Substitutions in a nanobody designed against RelE

The target was RelE, the toxin of a bacterial addiction module. The site was one face of a helical stretch near its C-terminus, plus a nearby strand and an N-terminal segment.

Target sequence: MRKLQTVAELPTFTSQAAAIFSAEEKEEVISFLAANPLAGDEIPGTGGVRKVRVPAKGKGKRGGARVIYYWYSEDAPLYALLVYAKNKKTDLTPYEAKVVSALARAIKEHYRTRTK

Starting nanobody (VHH): QVQLVESGGGMVQPGGSLRLSCAASGFTFIIYTMSWVRRAPGKGPEWVSDILPGIGITYYADSVKGRFTISRDNAKNTLYLQMNSLKPEDTALYYCVKVNLEGDDRTYSWGQGTQVTVSS

Backbone model:
């Protein structure tokens, strides 16, 4: 039996996901991340921010989407940060990478101090 | 140079609402945790709320949960605190605070504060 992680959505992710996924697809994405926190590839230079490809068919999309997320440890939620359609975007811009890196560092610091 | 300018304070009756603003300049606003901290008469600083880089992750002191909402507008470099259901014990000087995490060091930049007074 696999332990499920709590998944916390940023408002940006929630808004973007509503434009990409049906309600059922979104539940499947959240369940997938909860069960597979390490499934995504680390984005170099971001301090552990990951990207993972997921299916996206519900809003007429067929190419899939990429979820950007951060997971510090089993003692913290997995944070769903962004999602975008595969055909709109290949990689994060340097600015976006800087923002998500700063966010990941702030999350890590929050849970590091609380678990000790 | 970092500048943080608070506004929106004032006098209000118990149960009332106020919205505080903090205009930030001199740094890349979106990549820093921002905080509200208050100091009541005769007391030391009390942390009120944090909002982490980007948009979304927020934390609140137990004394304000459900009544206060922190937010940020990264396009306008502005931090907000919406304060509802105000109580006399919310009377304080409210500071906008920039939190810096450089390596293992945590440092803070403070505004001058805006006064909130809740009384009959």
């Amino acid at each position: 039996m696999r332990k499920l992680q709590t998944v916390a959505e940023l408002p940006t992710f929630t808004s973007q996901a509503a434009a990409i996924f049906s309600a059922e697809e979104k539940e499947e994405v959240i369940s997938f991340l909860a069960a597979n926190p390490l499934a995504g590839d680390e984005i170099p230079g971001t301090g552990g921010v990951r990207k993972v490809r997921v299916p996206a068919k519900g809003k007429g999309k067929r190419g899939g989407a990429r979820v950007i997320y951060y997971w510090y440890s089993e003692d913290a939620p997995l944070y769903a940060l962004l999602v975008y359609a595969k055909n709109k975007k290949t990689d994060l811009t340097p600015y976006e990478a800087k923002v998500v890196s700063a966010l990941a560092r702030a999350i890590k610091e929050h849970y590091r101090t609380r678990t000790k | 140079q970092v500048q943080l300018v608070e506004s929106g304070g004032g006098m209000v009756q118990p149960g009332g609402s106020l919205r505080l603003s903090c205009a930030a300049s001199g740094f890349t606003f979106i990549i820093y945790t921002m905080s509200w901290v208050r100091r009541a008469p005769g007391k030391g600083p009390e942390w009120v709320s944090d909002i982490l880089p980007g948009i979304g992750i927020t934390y609140y002191a137990d004394s304000v949960k459900g009544r206060f909402t922190i937010s940020r507008d990264n396009a306008k470099n502005t931090l907000y605190l919406q304060m509802n259901s105000l109580k006399p014990e919310d009377t304080a000087l409210y500071y906008c605070v920039k939190v810096n995490l450089e390596g293992d060091d945590r440092t803070y930049s403070w505004g001058q504060g805006t006064q909130v007074t809740v009384s009959s």

All structures and binding outcomes here were computed, not measured. Numbering is sequential along each chain and follows no antibody scheme. Every substitution was in the nanobody, and each candidate was built on and compared with the baseline, meaning the best design so far.

1. p.Tyr59Ala removed a CDR2 ring that lay against target His110. It was predicted to weaken binding. No reliable pose emerged, but losing the contact between the rings was the likely cost.

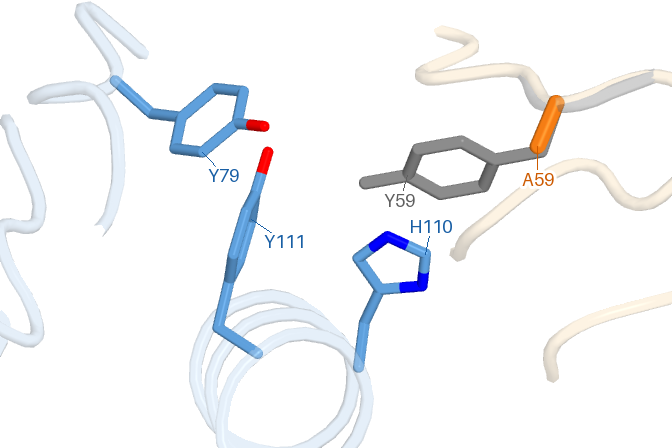
p.Tyr59Ala overlaid on the baseline pose, with the old side chain gray, the new one orange, and target Tyr79, His110 and Tyr111 blue. These views use one predicted model apiece and draw its polar contacts as dashes; some don't hold up in repeat predictions, and the text doesn't count them.

2. p.Ile31Gln and p.Pro53Trp replaced a CDR1 residue touching target Lys98, Val99 and Ala102 and a CDR2 residue touching target Ala102, Leu103 and Ala106. The prediction was strongly unfavorable. The new contacts were uncertain, and either added polarity or added bulk could have been responsible.

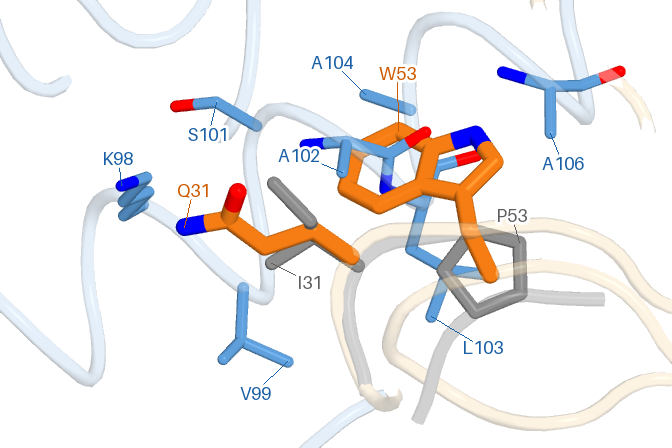
p.Ile31Gln and p.Pro53Trp overlaid near target Val99, Ala102 and Ala106.

3. p.Ile31Trp came with p.Leu52Tyr, which replaced a CDR2 leucine nestled against target Leu103, Ala106 and Ile107. On this prediction, the pair would make binding much weaker. Neither ring could be placed reliably, and either may have crowded the helix.

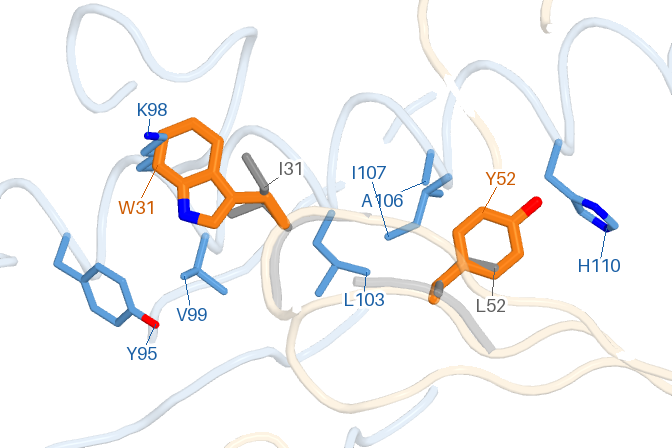
p.Ile31Trp and p.Leu52Tyr overlaid near target Val99, Leu103 and Ile107.

4. p.Pro53Ile changed only the proline facing target Ala102, Leu103 and Ala106. The modelled nanobody gripped the target far worse. Its pose was unresolved, but target alanines allow a close approach, which probably suited a compact proline that could also stiffen the loop.

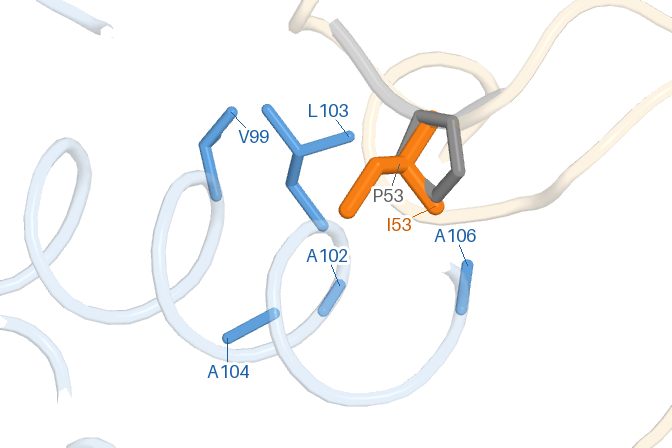
p.Pro53Ile overlaid near target Ala102, Leu103 and Ala106.

5. p.Ile31Trp and p.Tyr59Ala altered contacts at both ends of the target helix, around Val99 and His110. Together they greatly weakened predicted binding and left no dependable pose. The loss exceeded that from p.Tyr59Ala alone, suggesting that tryptophan added a penalty, perhaps through its size.

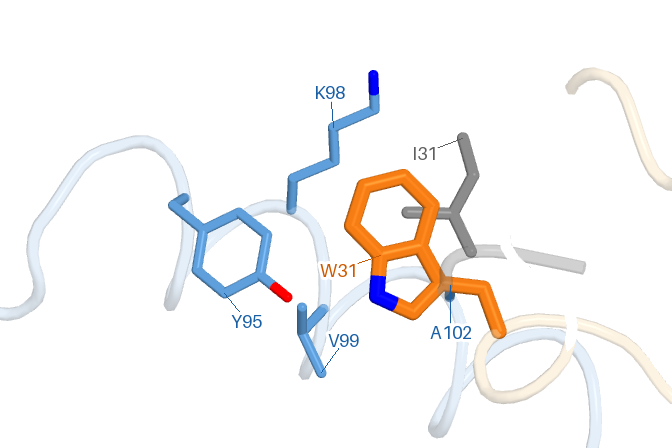
p.Ile31Trp beside target Tyr95, Lys98, Val99 and Ala102.

6. p.Leu52Tyr was paired with p.Ile57Leu, at a CDR2 position bridging target Leu10, Tyr79 and Ile107. The computed effect was unfavorable. With the geometry uncertain, poorer hydrophobic fit was plausible but could not be pinned on either substitution.

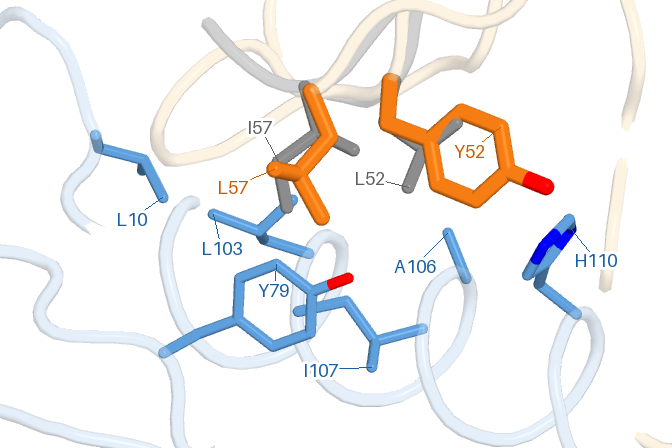
p.Leu52Tyr and p.Ile57Leu overlaid near target Leu10, Tyr79 and Ile107.

7. p.Gly56Ala added a methyl group to a CDR2 residue that only grazed target Pro11. On this prediction, binding would be about the same, so glycine stayed. The alanine rested against target Leu10 and Pro11, but the extra contact brought no evident benefit.

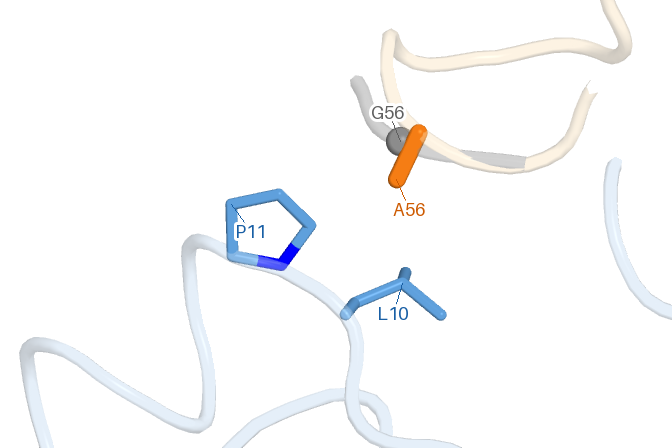
p.Gly56Ala beside target Leu10 and Pro11.

8. p.Ile30Arg replaced a CDR1 residue leaning on target Tyr95. With it, the nanobody was expected to hold the target far less well. No firm pose explained this, although a positive charge near target Lys98 may have been a poor trade for hydrophobic contact.

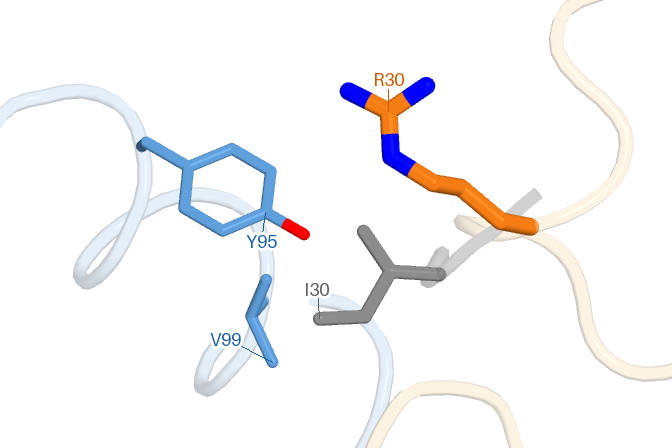
p.Ile30Arg beside target Tyr95 and Val99.

9. p.Ile31Leu moved the branch point of the side chain touching target Lys98, Val99 and Ala102. It strengthened predicted binding and became the baseline. Leucine kept the Lys98 and Val99 contacts, while nanobody Tyr59 gained a hydrogen bond to target Tyr79. A different shape of the same size may have let the whole interface settle better.

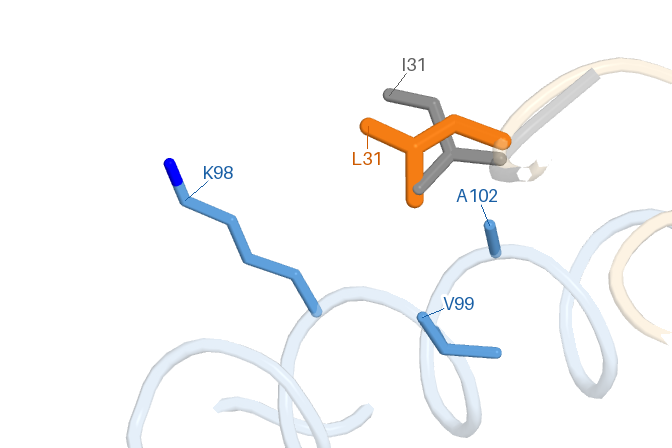
p.Ile31Leu beside target Lys98, Val99 and Ala102.

10. p.Leu52Trp enlarged the residue seated on target Leu103, Ala106 and Ile107. The modelled effect was highly unfavorable, with no trustworthy pose. Together with the Tyr52 candidates, this suggested that the patch lacked room for a large ring.

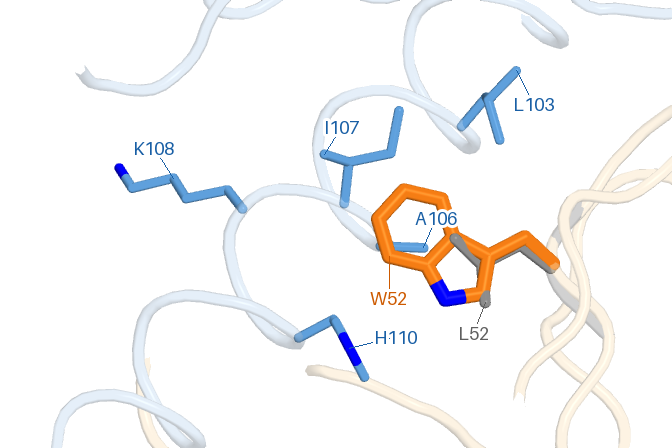
p.Leu52Trp overlaid near target Leu103, Ala106 and Ile107.

11. p.Gly54Met changed a CDR2 glycine that brushed target Val99, and p.Val99Asn changed the nanobody's own Val99, a CDR3 residue without steady target contact. The prediction was for much weaker binding. The pose was unclear; methionine may have crowded the helix, or asparagine may have unsettled CDR3.

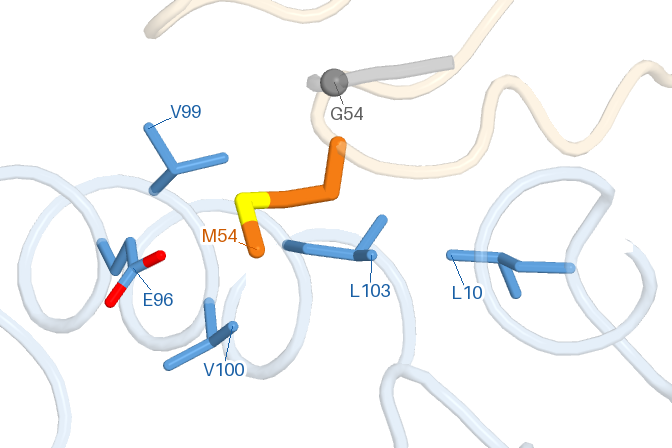
p.Gly54Met overlaid near target Val99, Val100 and Leu103.

12. p.Tyr59Leu removed the ring contacting target Tyr79 and His110, while p.Leu101Arg replaced a CDR3 leucine lying along target Arg105 and Glu109. The computed grip was far worse. No convincing arrangement emerged, leaving ring loss and repulsion from target Arg105 as possible causes.

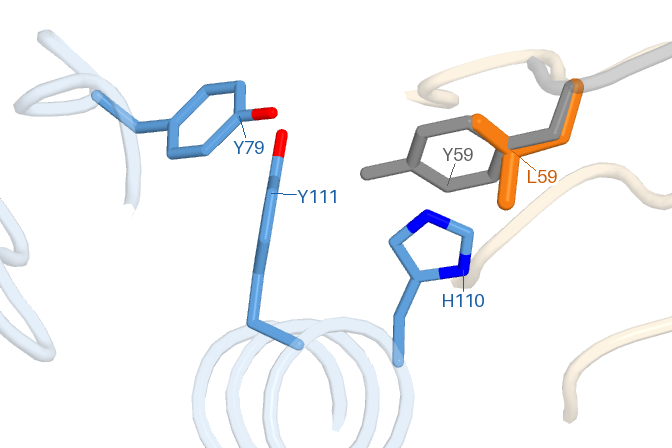
p.Tyr59Leu overlaid near target Tyr79, His110 and Tyr111.

13. p.Ile55Glu replaced a CDR2 residue that skimmed target Leu10, Pro11 and Thr12, and p.Asp105Gly removed a CDR3 side chain with no stable target contact. The pair strengthened modelled binding, and both entered the baseline. Glu55 lay against target Thr12 and hydrogen-bonded to its backbone and side chain. A carboxylate suits such donors, which could explain the gain, although the glycine's share was not isolated.

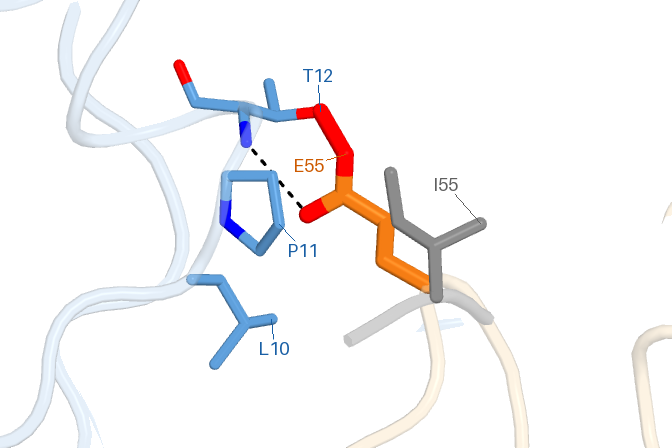
p.Ile55Glu beside target Leu10, Pro11 and Thr12.

14. p.Leu52Ala shortened the residue on target Leu103, Ala106 and Ile107, while p.Tyr59Thr removed the ring that by then touched target Tyr79, His110 and Tyr111. The prediction was very unfavorable. The new contacts could not be established, but both substitutions probably gave up useful packing.

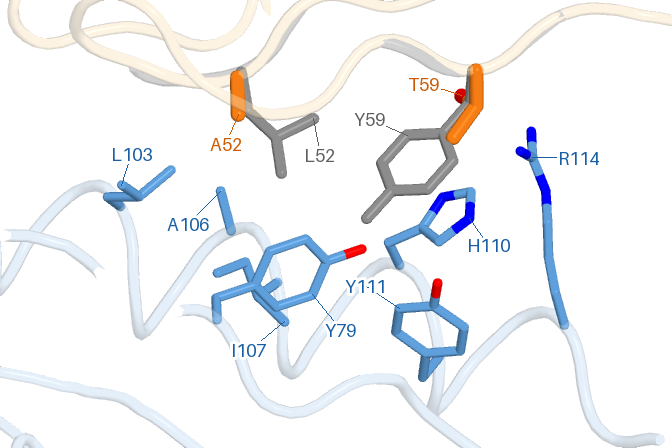
p.Leu52Ala and p.Tyr59Thr overlaid near target Leu103, Ile107 and His110.

15. p.Glu55Asp shortened the acid bonded to target Thr12, and p.Tyr59Phe removed the hydroxyl bonded to target Tyr79. On this prediction, binding would be stronger, and both were carried forward. Asp55 kept the Thr12 hydrogen bonds and also met target Leu10 and Pro11. Phe59 stayed against target His110 and Tyr111, suggesting that the ring mattered more than the hydroxyl.

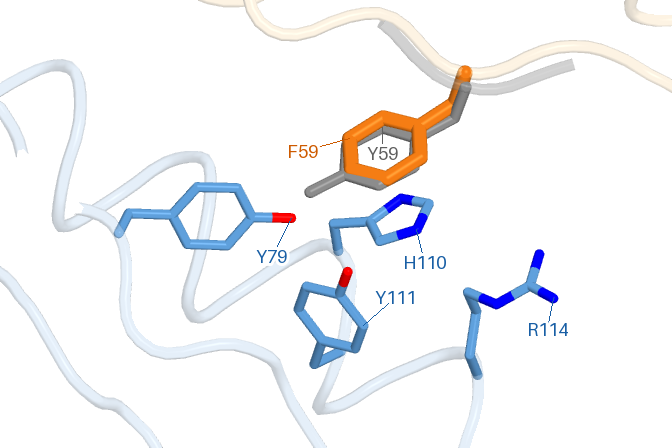
p.Tyr59Phe beside target Tyr79, His110 and Tyr111.

16. p.Asp55Met removed the carboxylate at target Thr12, and p.Ile57Tyr replaced the residue among target Leu10, Tyr79, Leu103 and Ile107. The predicted grip was worse. Met55 lost the hydrogen bonds, Tyr57 shifted to target Ala8, Leu10 and Tyr79, and nanobody Leu52 lost contact with target Ala106 and Ile107. Either the missing polar anchor or the disturbed packing could have accounted for this.

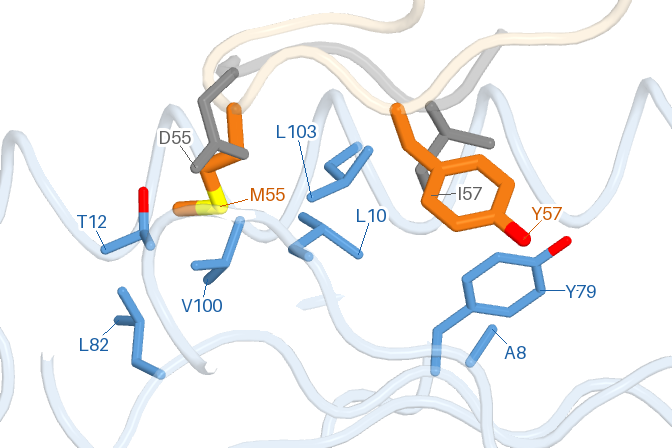
p.Asp55Met and p.Ile57Tyr beside target Ala8, Leu10, Thr12 and Tyr79.

17. p.Thr28Asp changed a CDR1 residue with no persistent target contact. It left predicted binding essentially unchanged and was not kept. Asp28 touched and hydrogen-bonded to target Tyr95, and nanobody Leu101 reached target Ala106. At the rim, the new bond may only have replaced one to water.

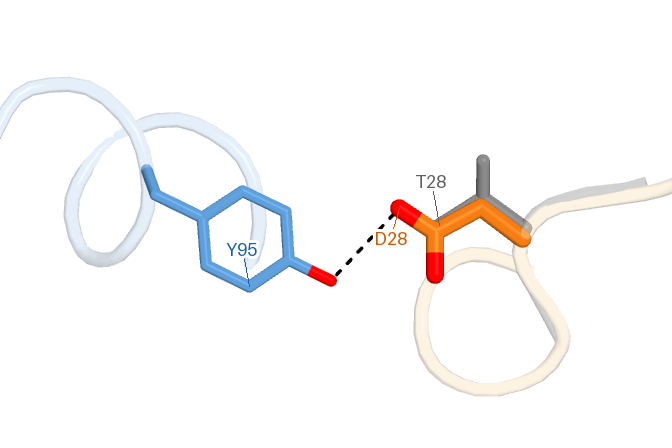
p.Thr28Asp beside target Tyr95.

18. p.Leu31Tyr enlarged the residue then touching target Lys98, Val99 and Ala102, while p.Phe59Ser removed the ring on target His110 and Tyr111. The computed result was strongly unfavorable. No pose was secure, but earlier candidates made both crowding at 31 and lost packing at 59 plausible.

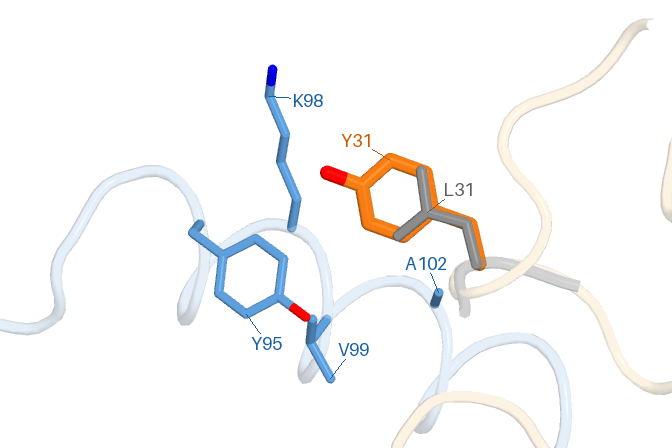
p.Leu31Tyr beside target Lys98, Val99 and Ala102.

19. p.Asp55Glu lengthened the acid contacting target Leu10, Pro11 and Thr12. Binding was predicted to be little different, so aspartate stayed. Glutamate preserved the Thr12 hydrogen bonds without the Leu10 and Pro11 packing. Either acid apparently served, which pointed to p.Tyr59Phe as the likelier source of the gain in candidate 15.

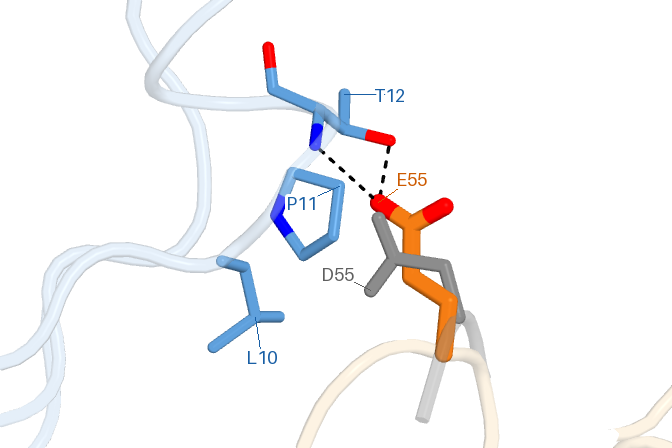
p.Asp55Glu beside target Leu10, Pro11 and Thr12.

The best design was candidate 15, which differed from the start by p.Ile31Leu, p.Ile55Asp, p.Tyr59Phe and p.Asp105Gly. Its predicted binding was far better than the start's, although the interface was modelled with only moderate confidence.

Final sequence: QVQLVESGGGMVQPGGSLRLSCAASGFTFILYTMSWVRRAPGKGPEWVSDILPGDGITFYADSVKGRFTISRDNAKNTLYLQMNSLKPEDTALYYCVKVNLEGDGRTYSWGQGTQVTVSS

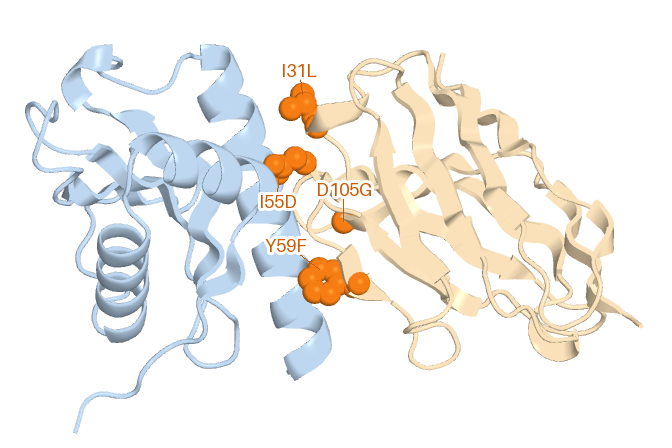
The final complex, with RelE pale blue, the nanobody pale orange and the side chains that differ from the start as orange spheres.

Against this target, the predictions favored a mostly hydrophobic interface carried by CDR2. Nanobody Leu52, Pro53 and Ile57 supplied compact aliphatic packing around target Leu103, Ala106 and Ile107. On either side, the preferred designs had an acid at 55 to accept hydrogen bonds from target Thr12 and an aromatic ring at 59, probably best as phenylalanine, against target His110 and Tyr111. In CDR1, Ile30 and Leu31 covered target Val99. In CDR3, Leu101 lay along target Arg105 and Glu109, while Arg106, which was never varied, formed a salt bridge with that glutamate.

The predictions argued against arginine at nanobody position 30, large rings at 31 or 52, bulkier replacements for Pro53 and loss of the ring at 59, though some of that evidence came from paired substitutions. Extra peripheral contacts from positions 28 and 56 brought no clear predicted gain.